# Minibinder substitutions at the active-site face of a thioredoxin

The binder covered a largely nonpolar surface of a thioredoxin from unclassified Bacteroidota: the active-site loop, the start of the following helix and two neighboring loops, with exposed tryptophans and prolines flanked by charged residues.

Target sequence: MKTIKSEGEFRDITGASGTVLVDFFATWCEPCKWLDSILESIDASLPDGSLILKIDSDLYSYLASEYEVRSVPTLLLFVDGKVAWRMNGFKTGPELLEVMETFSRGT

Starting binder, a helical protein of 75 residues: GLRERWMRELRESLEEVRDEFIEYLRRVFRNNGISEEDFEELIESEDLYYFYWLYEQGHGPENAVEFFRYLRARR

Structure prediction before any mutation:
């Protein structure tokens, strides 16, 4: 899993072709830490052309505001540069893999 | 910031239904073998608001129990 280190890195990765699961988190957020363990468990099993990207919502508060992130954790799925799905909360590892596979097969 | 605004909103929402939510969560914990002492410690902590948030998002009892066990495993 990758935690972004700049806004430019976020835009380069999410703007590319492929599937990016974005996790907006905060360091004070216990459910975020719980989701982090779930994401770690599936990271090696992601569909080809997919990745997980983590964003500290306090460090990148402008990005969080842009995507209307009002609670943490918030998940966004970018497919070929566009947000295709979002959720406030968490899902199990298998559910997340299913979401990523479903949307990566669009068209 | 985000923490202060979000926690304020959760506190305000929880206060409207506090007794009902605590009763619900007590039954969930009891039915899953979690001690009353652990439950009482939880409801006096800020972690209670995270359990309320899970509930408000539509997550069921099994998710609450799993989250509690996650928190305990880290102690």

All structures and binding outcomes were computed, and none was checked by experiment. Each design was made from the best sequence so far, called the parent sequence, and compared with it. Every substitution was in the binder.

## The surface around target Trp28 and Trp34

The first design combined E66D and Y70P in helix 4. Glu66 and Tyr70 both lay against target Trp34, and Tyr70 also packed on target Lys33 and hydrogen-bonded to its backbone. The predicted outcome was a large decline in binding, and the parent sequence stayed. No reliable complex emerged. Proline probably disrupted the helix as well as removing a ring, though the shorter aspartate may have contributed.

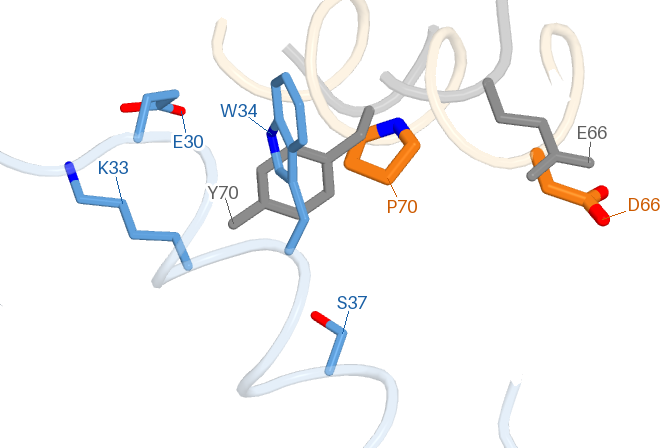
Y70P and E66D beside target Lys33 and Trp34, with old side chains gray, new ones orange and target residues blue. Here and below, any dashes link polar atoms that lie close in one sampled model; the text goes by what most predictions agree on, which may be fewer bonds.

Y50D and L54E altered helix 3. Tyr50 hydrogen-bonded to the backbone of target Trp28 and touched Cys29, Glu30 and Pro31, while Leu54 rested on target Trp34 and Phe90. With these substitutions, the binder likely ranked below the parent sequence, and they were dropped. Its placement was uncertain, but a carboxylate at 54 would be poorly solvated between aromatic rings.

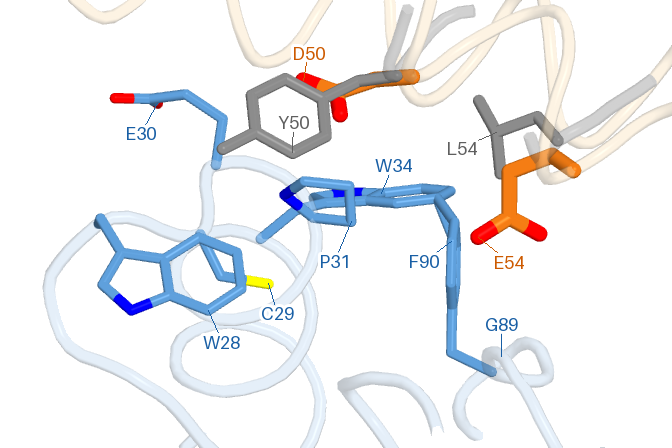
Y50D and L54E near target Trp28, Pro31, Trp34 and Phe90.

In helix 1, R3T replaced an arginine lying on target Trp28, and R5K one with no consistent target contact. Adding the pair was expected to weaken binding, so neither was kept. The model settled on no clear arrangement. Threonine may have been too short to cover the indole as arginine had.

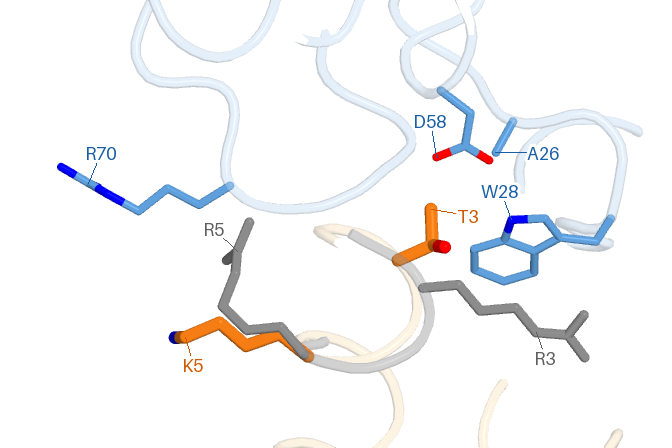
R3T and R5K near target Trp28 and Arg70.

Next came L2V and L71E. Leu2 touched target Trp28 and Arg70, and Leu71 touched target Glu30. In the prediction, the pair seemed strongly unfavorable to binding and was discarded. The binder could not be placed with confidence. Glu71 could have repelled target Glu30, and valine offered less reach than leucine.

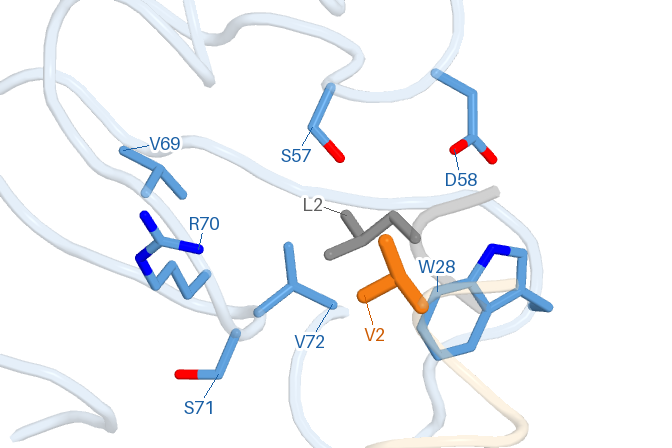
L2V near target Trp28 and Arg70.

W6Q removed a ring that contacted target Trp28, Ser71 and Val72. It came with R74N, replacing an arginine that formed a salt bridge with target Glu30 but sat near the like charge of target Lys33. As a result, predicted affinity was gained, and this design became the parent sequence. Gln6 still touched Trp28 and Ser71 and hydrogen-bonded to the Val72 backbone. Asn74 made no lasting contact, but binder Arg75 took over the salt bridge. Binder Leu2 also reached target Val72, while Tyr50 left target Cys29. Either the new hydrogen bond or relief of charge repulsion could explain the gain.

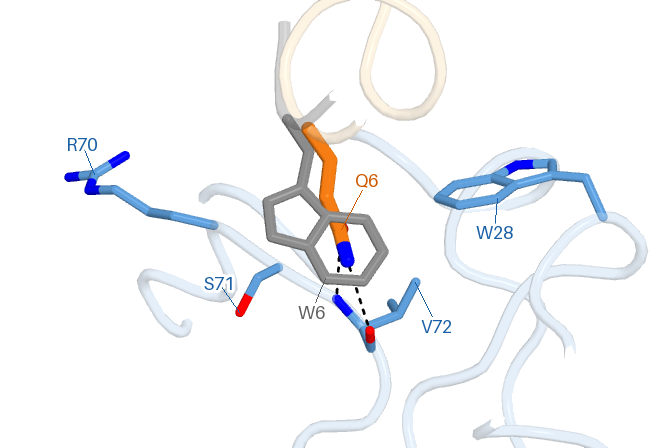
W6Q beside target Trp28, Ser71 and Val72.

## The helix and loops around target Pro31

R3T returned with Y70R, changing the residues that lay on target Trp28 and on target Lys33 and Trp34, respectively. The computed result was a steep decline in binding, and both were set aside. No dependable complex formed in the model. Arginine at 70 may have been repelled by target Lys33, adding to any cost of Thr3.

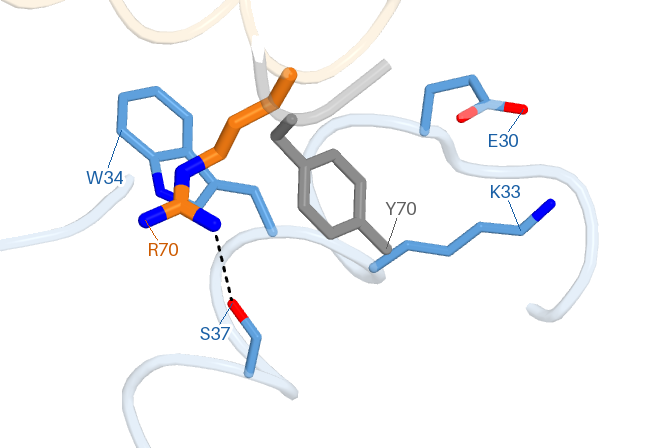
Y70R near target Lys33 and Trp34.

Y50D was then paired with Y70F. Tyr50 touched target Glu30 and Pro31, and the two tyrosines hydrogen-bonded to the target backbone at Trp28 and Lys33, respectively. This design likely ranked above the parent sequence as a binder and replaced it. Asp50 touched only Pro31, while Phe70 kept the packing on Lys33 and Trp34. Both hydrogen bonds were gone, so they appeared dispensable, though the contacts did not explain the gain. The result also pointed to L54E as the likelier liability in the earlier Y50D design.

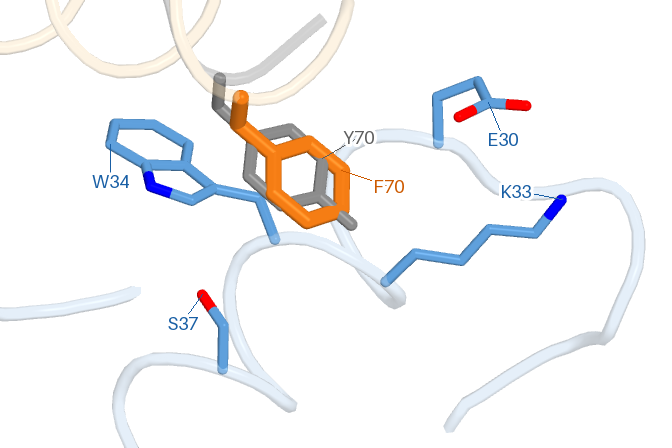
Y70F beside target Lys33 and Trp34.

Q6L and F67I followed. Gln6 held the hydrogen bond to target Val72, and Phe67 in helix 4 packed against target Glu30, Pro31 and Trp34. The pair was predicted to make binding much weaker and was not retained. The binding mode was unresolved. Leucine's side chain cannot hydrogen-bond, and branched isoleucine probably fitted poorly where a flat ring had been.

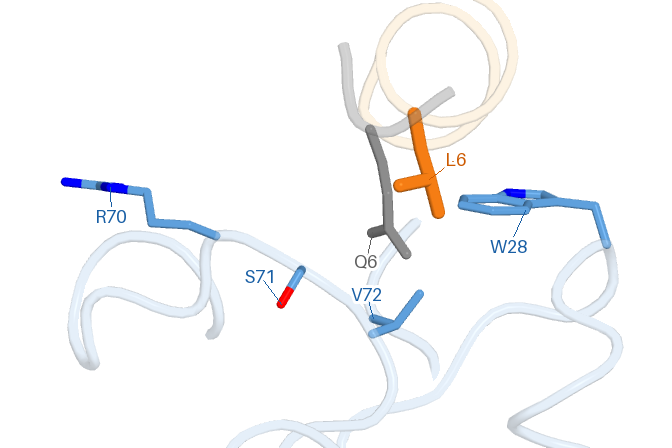
Q6L near target Trp28, Ser71 and Val72.

D50Q and F67H changed two residues that both touched target Pro31. Placed in the parent sequence, they appeared highly unfavorable to modelled binding and went no further. No trustworthy pose was found. Histidine's smaller, polar ring may have suited the Pro31 and Trp34 surface poorly, but glutamine's share was unknown.

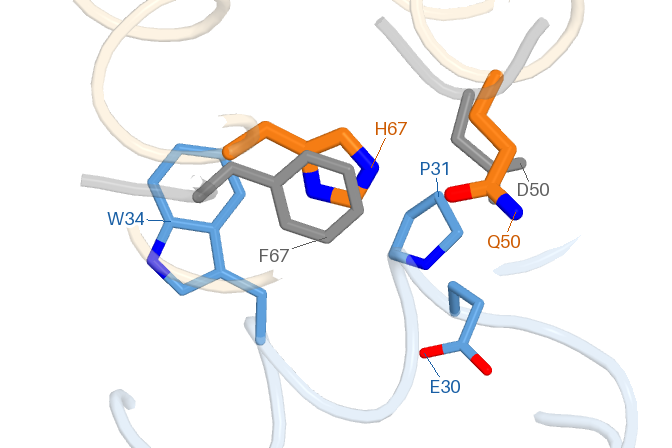
F67H and D50Q near target Glu30, Pro31 and Trp34.

R3W replaced the arginine on target Trp28, and W53M the helix 3 ring that met target Pro31, Pro73 and Gly89. Much predicted affinity was lost, leaving the parent sequence in place. Met53 reached only Pro31. Trp3 spread across target Trp28, Cys29, Pro31 and Val72, while binder Leu2 and Gln6 came off Trp28. Leu2 also left Val72 and made a backbone hydrogen bond to target Asp58. The bulky Trp3 may have displaced its neighbors, and methionine may have covered the prolines less well than a ring.

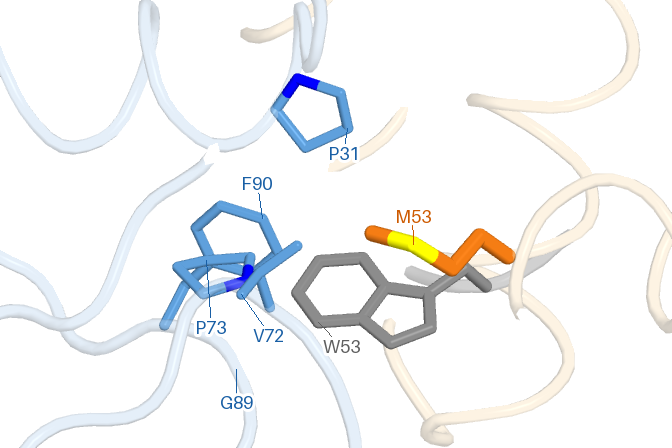
W53M near target Pro31, Pro73 and Gly89.

## Target Phe90 and the flanking tryptophans

H59L and N63A were made together. His59, in a binder loop, touched target Phe90, and Asn63 in helix 4 had come to touch target Trp34 and Phe90. The predicted outcome was an improvement in binding, and both were carried forward. Leu59 stayed on Phe90, Ala63 only grazed Trp34, and binder Gln57 now met target Gly89. Removing polar groups from this aromatic patch plausibly lowered the cost of burying it.

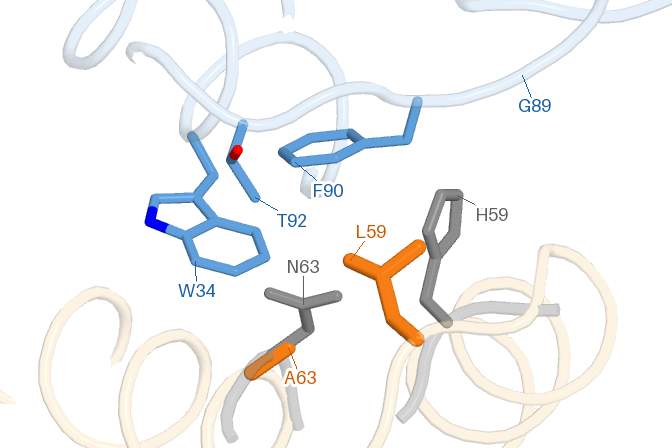
H59L and N63A beside target Trp34 and Phe90.

L2F and Q6R changed two residues that each contacted target Trp28 and Val72. The binder likely ranked alongside the parent sequence, which was retained. Phe2 touched target Trp28, Ser57, Val69, Arg70 and Ser71, and Arg6 kept the Val72 hydrogen bond but lost Gln6's packing. Binder Leu59 and Phe70 gained target Trp34 and Ser37, respectively, while Gln57 left Gly89. Gains and losses may have cancelled.

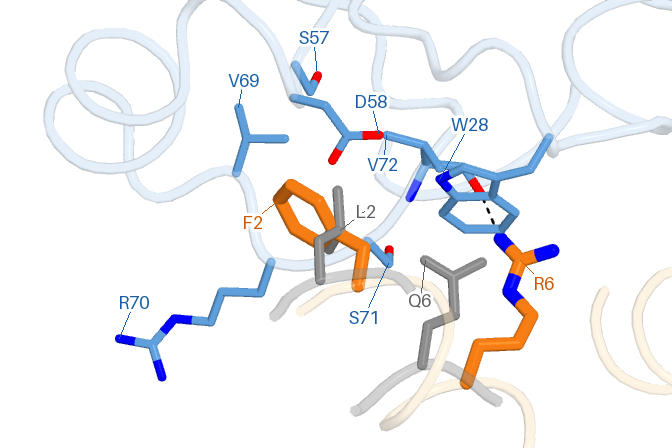
L2F and Q6R near target Trp28, Arg70, Ser71 and Val72.

L54Q alone replaced the leucine resting on target Trp34 and Phe90. It was expected to make binding far weaker and was rejected. Gln54 kept Trp34 but lost Phe90. Together with L54E, this suggested that the position needed a hydrophobic side chain, since even an uncharged polar one fared badly.

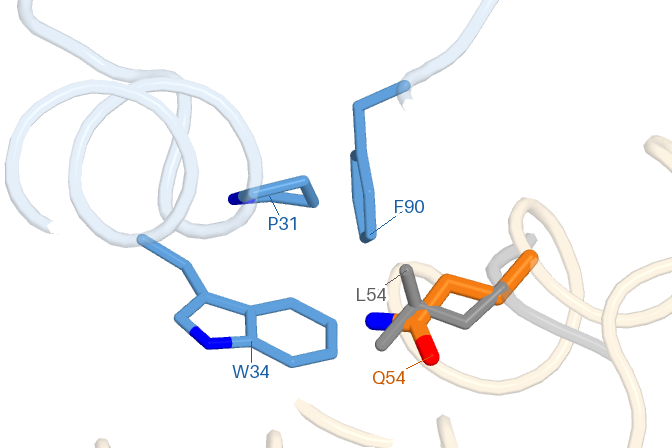
L54Q near target Trp34 and Phe90.

L2N and F70L came next. Leu2 packed on target Trp28 and Val72, and Phe70 on target Lys33 and Trp34. The combination seemed very unfavorable to predicted binding and was abandoned. The model gave no convincing complex. Asparagine put a polar group in a greasy site, and leucine lacked the broad face of a ring.

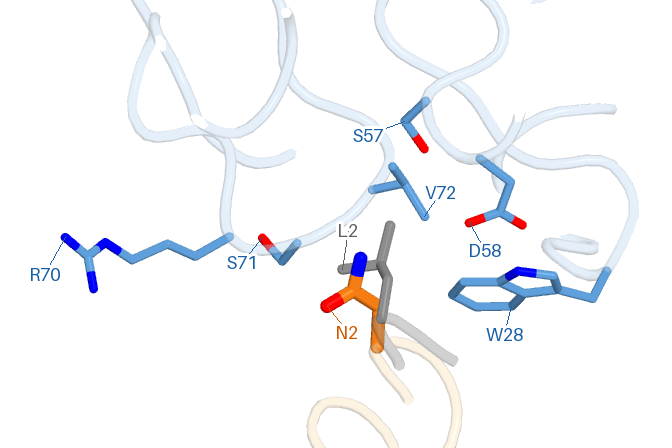
L2N near target Trp28 and Val72.

F70L was tried again with R75V, which replaced the binder's terminal arginine, the salt-bridge partner of target Glu30. Computed affinity was lost by a wide margin, so the parent sequence stood. Leu70 touched Trp34 but no longer Lys33, Val75 made no stable contact, and binder Gln57 left target Gly89. Reduced packing and the missing charge pair could both have mattered.

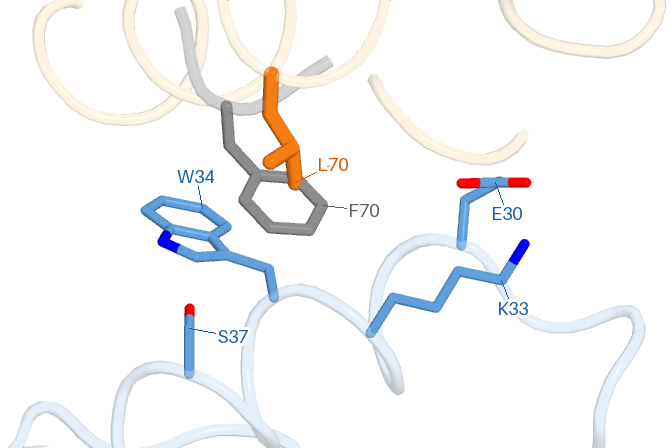
F70L near target Lys33 and Trp34.

## The prolines and their aromatic neighbors

W53F, made alone, shrank a ring that now touched target Pro31, Pro73, Gly89 and Phe90. The modelled outcome was improved binding, and the design became the parent sequence. Phe53 kept only the prolines, but binder Gln57 hydrogen-bonded to the backbone of target Phe90, and Leu59 reached target Trp34. The smaller ring probably let its neighbors settle closer while preserving aromatic packing on proline, which methionine could not offer.

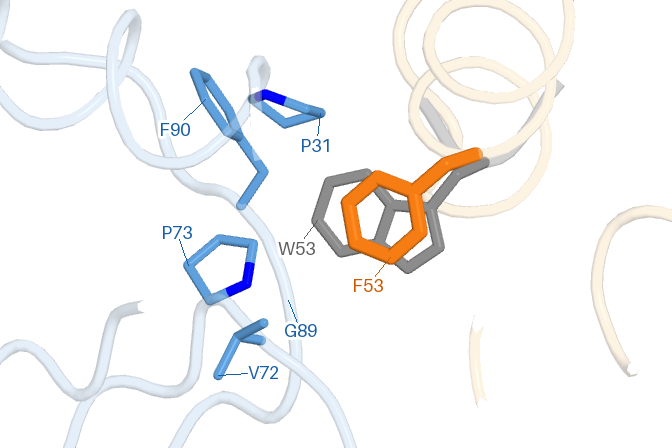
W53F beside target Pro31, Pro73, Gly89 and Phe90.

R3W reappeared with F67V, altering the residues on target Trp28 and on target Glu30, Pro31 and Trp34, respectively. This binder likely ranked far below the parent sequence and was not pursued. Its position on the target was undetermined. Valine probably left a gap, and Trp3 may again have crowded its neighbors.

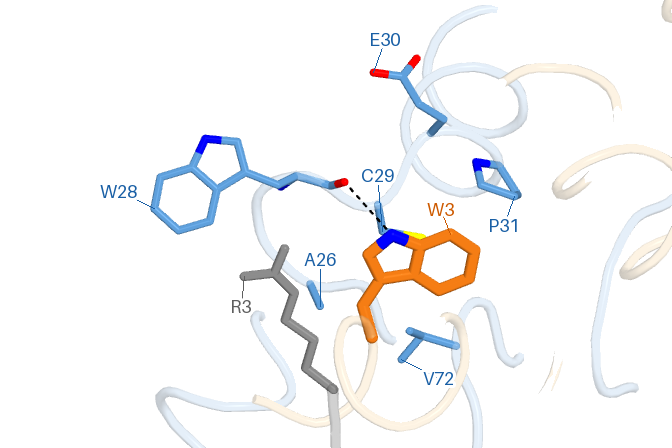
R3W near target Trp28, Pro31 and Val72.

F67Y added a hydroxyl to the ring on target Glu30, Pro31 and Trp34, while R75H replaced the arginine paired with Glu30. The substitutions were predicted to weaken binding greatly, and neither was adopted. Tyr67 touched the same residues, and His75 made a hydrogen bond in place of the salt bridge. Binder Gln57 lost its hydrogen bond to target Phe90, and Leu59 left Trp34. The hydroxyl may have shifted the fit, or the weaker pairing with Glu30 may have been responsible.

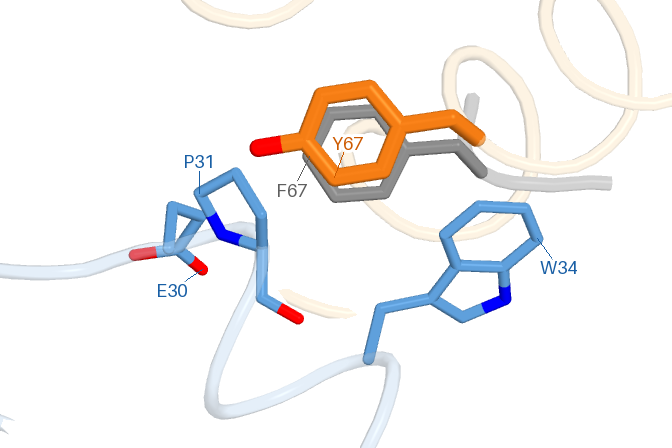
F67Y beside target Glu30, Pro31 and Trp34.

R5W replaced an arginine that just brushed target Arg70, and E66Y a glutamate lying against target Trp34. In the model, they seemed strongly unfavorable to binding, and the parent sequence was kept. With no credible complex, the cause was unclear, although either ring could have crowded the interface edge.

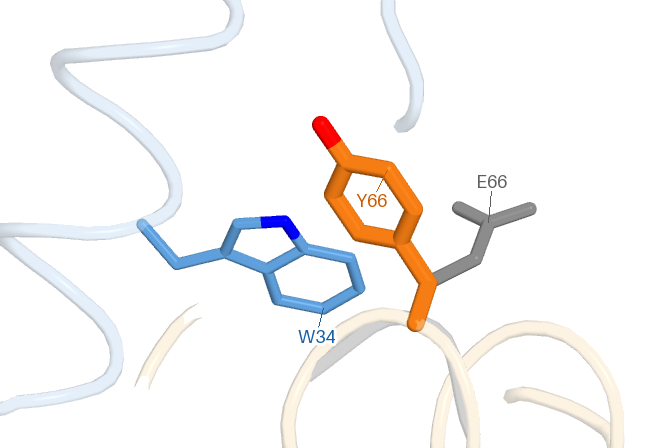
E66Y near target Trp34, with the variant laid onto the earlier design's pose.

## What the target favored

The best design carried W6Q, Y50D, W53F, H59L, N63A, Y70F and R74N. It was predicted to bind far better than the starting binder, with a confidently modelled interface.

Final sequence: GLRERQMRELRESLEEVRDEFIEYLRRVFRNNGISEEDFEELIESEDLYDFYFLYEQGLGPEAAVEFFRFLRANR

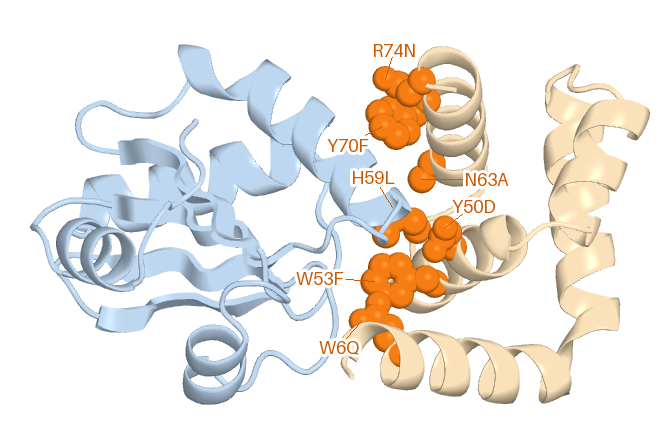
The final complex, with the target pale blue, the binder pale orange and side chains differing from the start as orange spheres.

The predictions favored a nonpolar center: binder Phe53 on target Pro31 and Pro73, Leu54 and Leu59 on target Trp34 and Phe90, Phe67 on target Pro31 and Trp34, and Phe70 on target Lys33 and Trp34. Binder Leu2 and Arg3 covered target Trp28. Polar side chains fitted where they had partners, with binder Gln6 and Gln57 meeting the target backbone at Val72 and Phe90, and Arg75 pairing with target Glu30.

The predictions argued against polar residues at binder position 54, tryptophan or threonine at 3, loss of the ring at 53 or 70, and every tested replacement of Phe67 or Arg75. Only the effects of L54Q and W53F were isolated, so the other preferences rested on paired substitutions. Close fit appeared to matter more than side-chain size or breadth of contact.